The target is pyridoxamine 5'-phosphate oxidase from Gammaproteobacteria.

Target sequence: MQNDPIAKFHLWWSEVKEKGNLKHPGAVCVSTVAEDGFPSARFVDLKSAAPEGFIFCTWFDSQKGKEINHNNKVALTFWWEALGYQVRIAGHARPVSEQQSEEYWSSRSREAQLATLCFQQSQPLVSESAMLGKFQQAQAEAQGQPIKKPPRWGGMLVVPQSIEFLTFRDNRLHLRELYDQRDQTWHRQLLQP

Starting minibinder sequence: GRSRDEEEAAFERFERRLADLERDSKGEFPSSEVISILDDYINALLDDDDFDGSRPSPEAKAKARILRELIIKEPDASPQELLREAKALAERLR

Co-folded model of the target and the binder:
């Protein structure tokens, strides 16, 4: 793995997909900081882990999107309990290109695209029954037509400053490997559990 | 799961990205460039961008497993060797 934490992340992610028996092995908790300093966190789906960083998709005017726009420092946390793996990432978030966002949109199922169009994430909902009715109406109205990507939906790239790999062990002597990026070079060190 | 048209579009994107990397890189890229292209296609095969609970087909699972084996079994391959193998695998999966 040539001291490349992105390659190590992919090795772990591939093992989880193979052995983890998880429906969503890319589920990741993204933590953001509100303008008032309170942390906010929720799970999103990781779309890609590339040399430049980690990508998830979101509405830019959602709570997380607005918080990132104000303070782009974020954390990503993966918990893959079945293998005893945890990954902790700290970094800076920014939107990807419109072309990249279009590619992520086109890869989504039609049902996911419809749900994205129907609802303004993080906005108030009148009732639970309104949610189902709204989705069913959108589904009927869109039958047979292409579903265009909304302008304010897209990919968010988290450029990592640090990546930590944690291996849980039965003897409580957990292995912690911290990678810090300095001058575009990764430096690995071990941390005490 | 994904429709047949959606799966074919994902495969074409996978092939295009491998070709673009080879053409545009002048031979200088990290292994994680190739791995990310492979993994993005694996995710498309497994429908990992939806939380709707759809199960991928046995054919999609078989393709994803073969692609993951390239990632797992070749940790010491050069980026160029990995790209060559990924392109050869794309032809086989055609």

All structures and binding effects here are computed predictions, not laboratory measurements.

## Variant 1

Binder Ser36, in helix 2, rests against target Ala50. What does changing serine 36 to glutamate do?

Prediction: Computed binding is about the same, so the starting design remains the current lead. Glu36 hydrogen bonds to target Gln100 and Tyr104, but the binder shifts and gives up contacts with target Ile6, Trp13 and Ser48. Gains and losses may cancel.

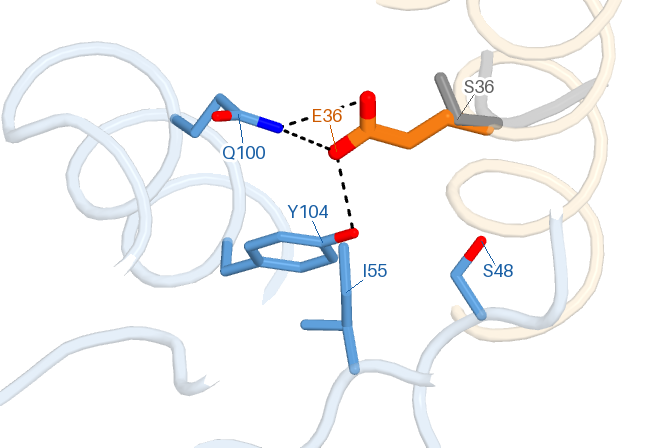
Serine 36 (gray, old binder overlaid on the new pose) to glutamate (orange), with target Ser48, Gln100 and Tyr104 (blue). The close-ups each come from a single predicted structure, whose polar contacts are dashed; the text goes by what most predictions agree on, which may be fewer bonds.

## Variant 2

Binder loop residue Asp52 only grazes target Ser109. What happens on changing aspartate 52 to glycine?

Prediction: Computed binding goes up sharply, and this becomes the current lead. Gly52 merely brushes target His24, but binder Asp50 gains a backbone hydrogen bond with target Asp45, and binder Asp49 meets target Ala112. Glycine's flexibility may let this acidic loop settle better, even though Asp49 also approaches the like charge of target Asp45.

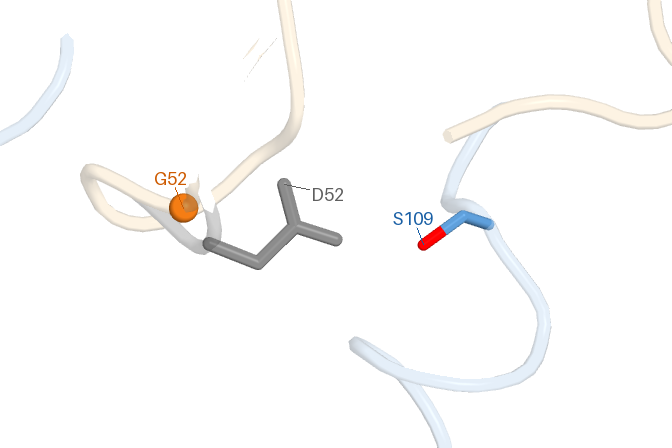
Aspartate 52 to glycine, with target Ser109.

## Variant 3

In binder helix 2, Asn43 lies against target Trp13 and hydrogen bonds to Lys17. How does asparagine 43 to glutamine fare?

Prediction: The substitution is predicted to be tolerated, without displacing the current lead. Gln43 keeps both interactions and adds packing against target Lys17, so the longer amide seems to do much the same job.

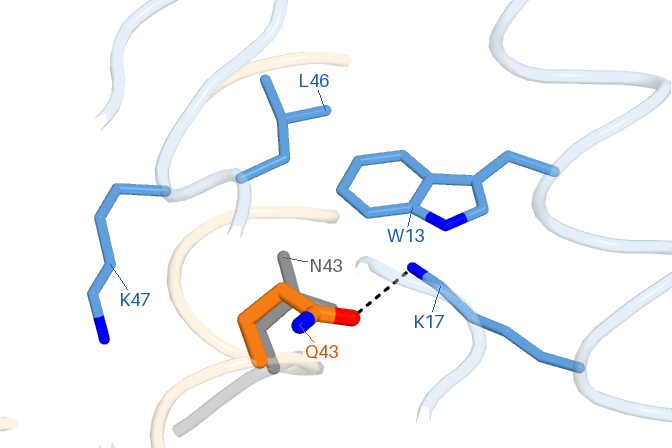
Asparagine 43 to glutamine, with target Trp13 and Lys17.

## Variant 4

Binder Asn43 engages target Trp13 and Lys17, while binder Ile71, in helix 3, skims target His10, Leu11 and Ser14. What about asparagine 43 to phenylalanine with isoleucine 71 to leucine?

Prediction: The pair scores far below the current lead and is dropped. No reliable bound arrangement emerges, so contacts cannot explain the result. Phenylalanine cannot make asparagine's side-chain hydrogen bond, but either substitution could be responsible.

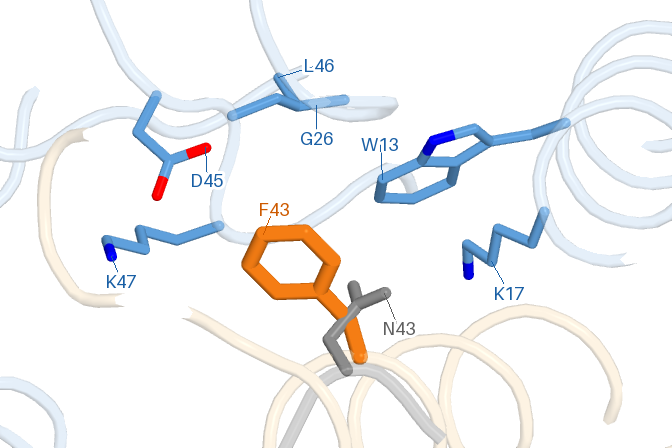
Asparagine 43 to phenylalanine, with target Trp13, Lys17 and Asp45.

## Variant 5

Binder loop residue Phe51 nestles against target His24, Ala27, Phe43, Val44 and Asp45. In binder helix 3, Arg68 touches target Ser14 and Lys17 and forms a salt bridge with Glu18. What follows from phenylalanine 51 to isoleucine plus arginine 68 to alanine?

Prediction: Computed binding goes down steeply, and the current lead stays. The binder cannot be placed with confidence. Shrinking two interface side chains may remove too much contact, though their effects cannot be separated.

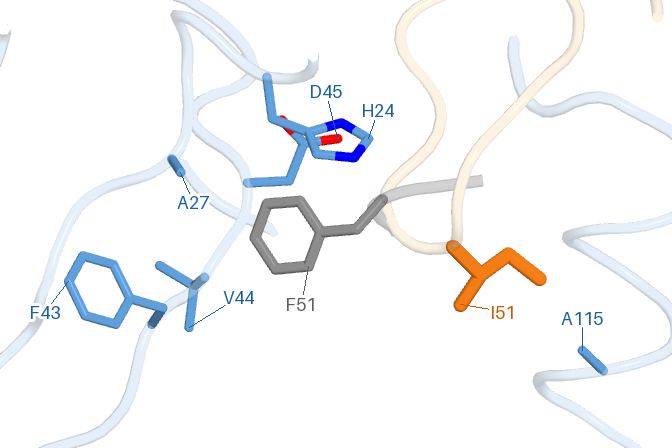
Phenylalanine 51 to isoleucine, overlaid on the earlier pose, with target His24, Ala27, Phe43 and Val44.

## Variant 6

Binder Phe51 covers the target patch around Ala27, Phe43 and Val44. What does phenylalanine 51 to leucine do alone?

Prediction: It is expected to hurt and is not kept. Leu51 reaches the same target residues and adds a backbone hydrogen bond with His24. A broad aromatic ring probably fills this patch better than a smaller, branched side chain.

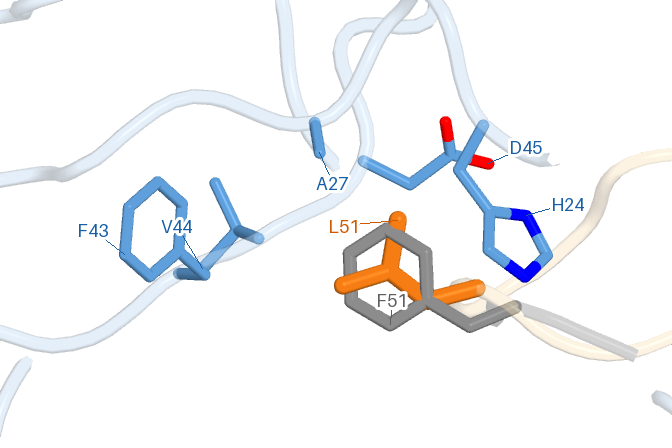
Phenylalanine 51 to leucine, with target His24, Ala27, Phe43, Val44 and Asp45.

## Variant 7

Binder Ile35, in helix 2, leans on target His10. What is the effect of isoleucine 35 to alanine?

Prediction: This variant scores above the current lead and replaces it. Ala35 still touches target His10, while binder Asp39 gains packing against target Trp13, and binder Ile71 against target His10 and Ser14. Less bulk may allow both helices to sit closer to the target.

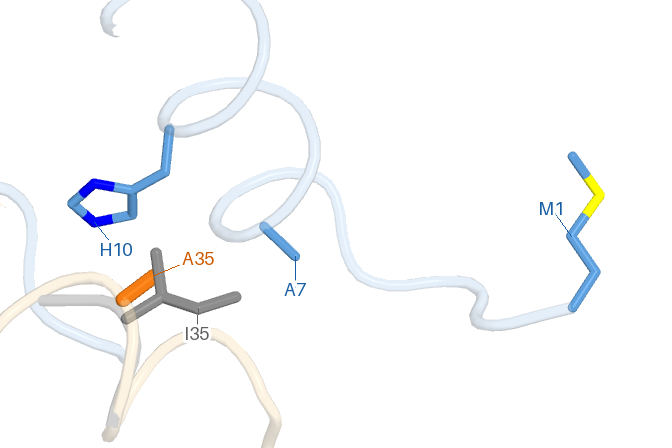
Isoleucine 35 to alanine, with target Ala7 and His10.

## Variant 8

Binder Arg68 lies along target Ser14, Lys17 and Glu18, forming a salt bridge with the last. Binder loop residue Pro75 hardly reaches target Leu11. How do arginine 68 to threonine and proline 75 to alanine fare together?

Prediction: The pair comes out ahead in the prediction, and both join the current lead. Thr68 keeps the target Ser14 contact, Ala75 settles against target Leu11, and binder Ile72 reaches target Glu18. A better local fit may outweigh the lost salt bridge and binder Glu69's approach to the like-charged Glu18. Neither substitution can be credited alone.

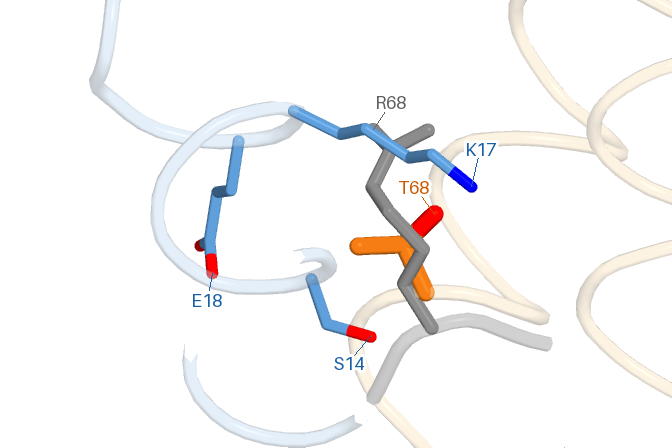
Arginine 68 to threonine, with target Ser14, Lys17 and Glu18.

## Variant 9

Binder Ser32, in helix 2, hydrogen bonds to target Asp4 and touches Ile6 and Ala7. Binder loop residue Asp47 grazes target Ser109. What comes of serine 32 to methionine with aspartate 47 to isoleucine?

Prediction: Together they are predicted to be very damaging, and neither is kept. Met32 contacts target Asp4, Ile6 and Pro51 without the hydrogen bond, and Ile47 meets target Pro25. Binder Pro30 and Ile72 lose contact with target Pro51 and Leu11, respectively. Methionine's bulk may unsettle the fit, but its effect is not isolated.

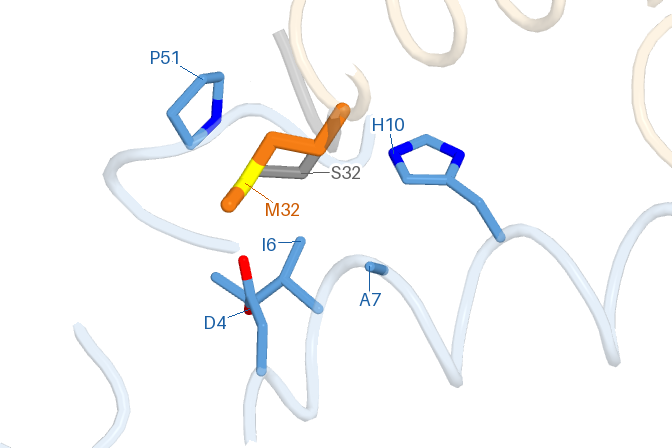
Serine 32 to methionine, with target Asp4, Ile6, Ala7 and Pro51.

## Variant 10

Binder loop residue Asp48 hydrogen bonds to target His24 and sits near the like-charged target Asp45. What does aspartate 48 to histidine do?

Prediction: Computed binding holds roughly steady, and the current lead stays. His48 hydrogen bonds to the backbone of target Lys23 instead. Any relief from repulsion may be offset by giving up the His24 bond.

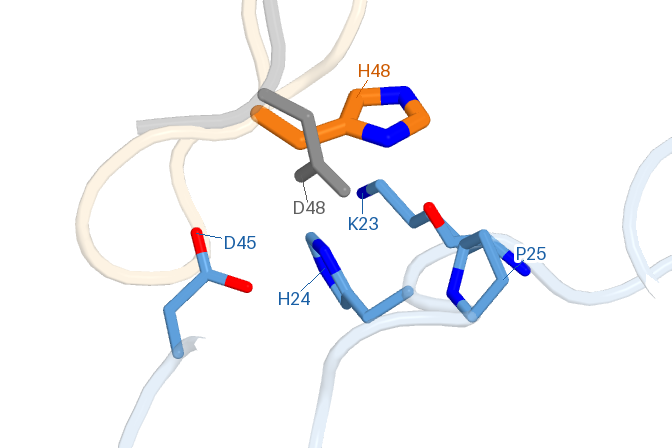
Aspartate 48 to histidine, with target Lys23, His24 and Asp45.

## Variant 11

Binder Asn43 still touches target Trp13 and hydrogen bonds to Lys17. What about asparagine 43 to glutamate?

Prediction: It scores about level with the current lead and is not adopted. Glu43 stays against target Trp13 and forms a salt bridge with Lys17. As with glutamine, a polar partner for this lysine seems sufficient, with charge adding little.

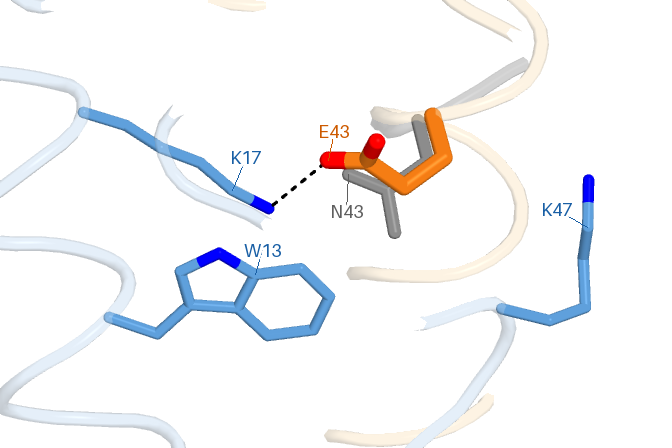
Asparagine 43 to glutamate, with target Trp13, Lys17 and Lys47.

## Variant 12

Binder Asp47 has only glancing contact with target Ser109. How does aspartate 47 to histidine fare?

Prediction: It is expected to make little difference, leaving the current lead in place. His47 rests on target Pro25, as isoleucine did. This tolerance hints, without proving it, that Met32 was the larger problem in variant 9.

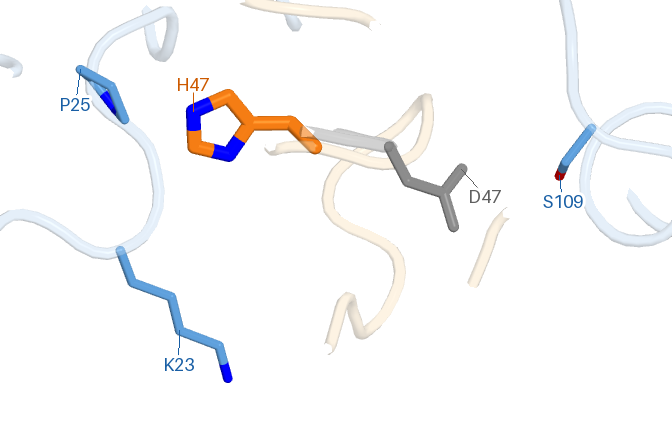
Aspartate 47 to histidine, with target Lys23, Pro25 and Ser109.

## Variant 13

Binder Asp39, in helix 2, lies against target His10 and Trp13, with a hydrogen bond to His10 and a salt bridge to Lys17. Binder Asp48 hydrogen bonds to target His24. What follows from aspartate 39 to histidine plus aspartate 48 to glutamate?

Prediction: Computed binding is essentially unchanged, and the pair is set aside. His39 keeps the bond to target His10, while Glu48 takes over the salt bridge to target Lys17. The substitutions may compensate for each other.

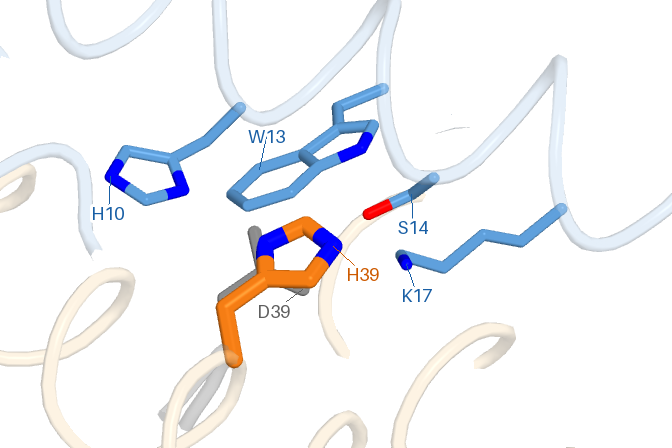
Aspartate 39 to histidine, with target His10, Trp13, Ser14 and Lys17.

## Variant 14

Binder Phe51 still contacts target His24, Ala27 and Phe43 through Asp45. What happens with phenylalanine 51 to threonine?

Prediction: The variant comes out behind in the prediction and is dropped. Thr51 leaves that patch for target Ala112, and binder Asp49 loses its salt bridge with target Lys47. As with leucine, a smaller side chain seems unable to replace the ring.

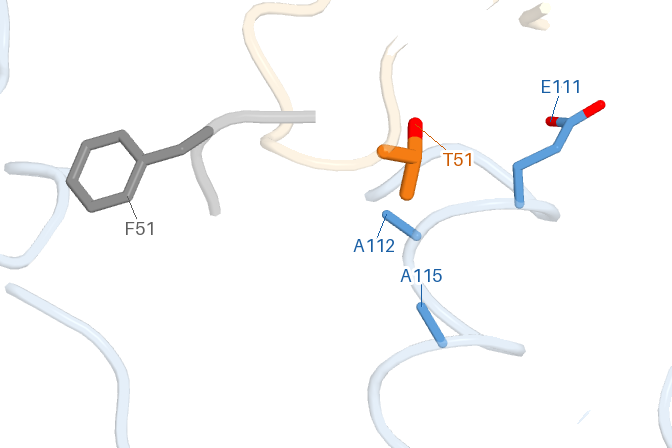
Phenylalanine 51 to threonine, with the old binder overlaid on the new pose beside target Glu111, Ala112 and Ala115.

## Variant 15

Binder Ile71 rests on target Ser14, and binder loop residue Asp76 brushes target Met1. What do isoleucine 71 to glutamine and aspartate 76 to proline do together?

Prediction: Computed binding goes down, so the current lead stands. Gln71 hydrogen bonds to target Ser14, Pro76 makes no consistent target contact, and binder Ser32 loses target Ala7. The cost could lie in lost nonpolar packing, proline's backbone constraint, or both.

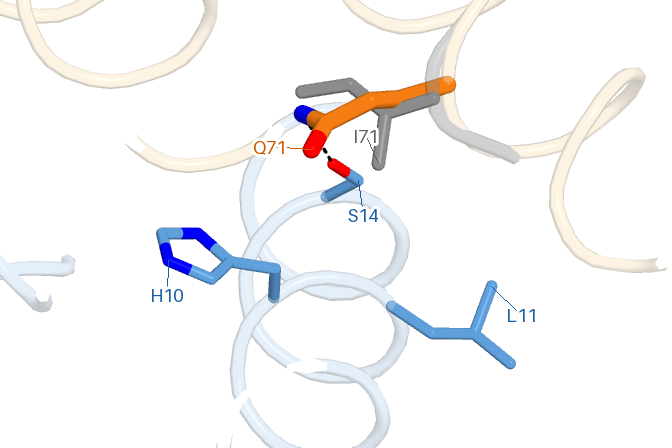
Isoleucine 71 to glutamine, with target His10, Leu11 and Ser14.

## What does this target want from a binder?

The best design overall scores far above the start in predicted binding. It carries aspartate 52 to glycine, isoleucine 35 to alanine, arginine 68 to threonine and proline 75 to alanine.

Final sequence: GRSRDEEEAAFERFERRLADLERDSKGEFPSSEVASILDDYINALLDDDDFGGSRPSPEAKAKARILTELIIKEADASPQELLREAKALAERLR

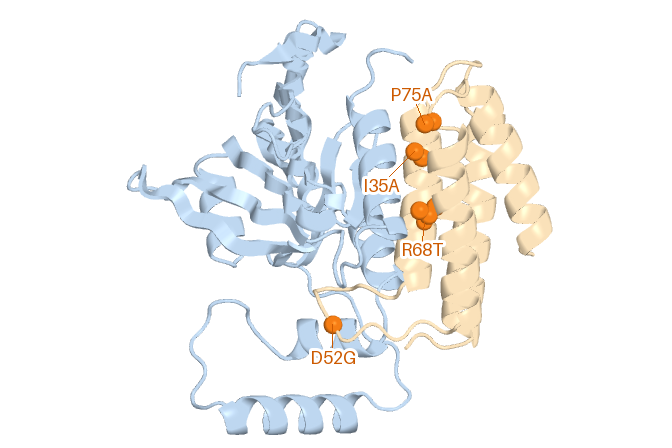
The final complex, with the target pale blue, the binder pale orange and side chains that differ from the start as orange spheres.

In binder helix 2, the predictions favor a small side chain at position 35 against target His10, and polar ones at 39 and 43 beside target Trp13 and Lys17. Asparagine, glutamine and glutamate serve about equally at 43. Binder Ser32, hydrogen bonded to target Asp4, is probably worth keeping.

In the following loop, they favor aromatic Phe51 on the target patch around Phe43, with flexible glycine at binder position 52. Further along, they favor binder Thr68 and Ala75 as a pair, with nonpolar Ile71 and Ile72 against the target helix bearing Leu11 and Ser14.

The predictions argue against smaller side chains at binder position 51, and against the binder pairs Phe43 with Leu71, Met32 with Ile47, and Gln71 with Pro76. New hydrogen bonds or salt bridges alone bring little predicted benefit. Every retained substitution makes a side chain smaller, which suggests that this target rewards a close fit, provided the Phe51 anchor stays.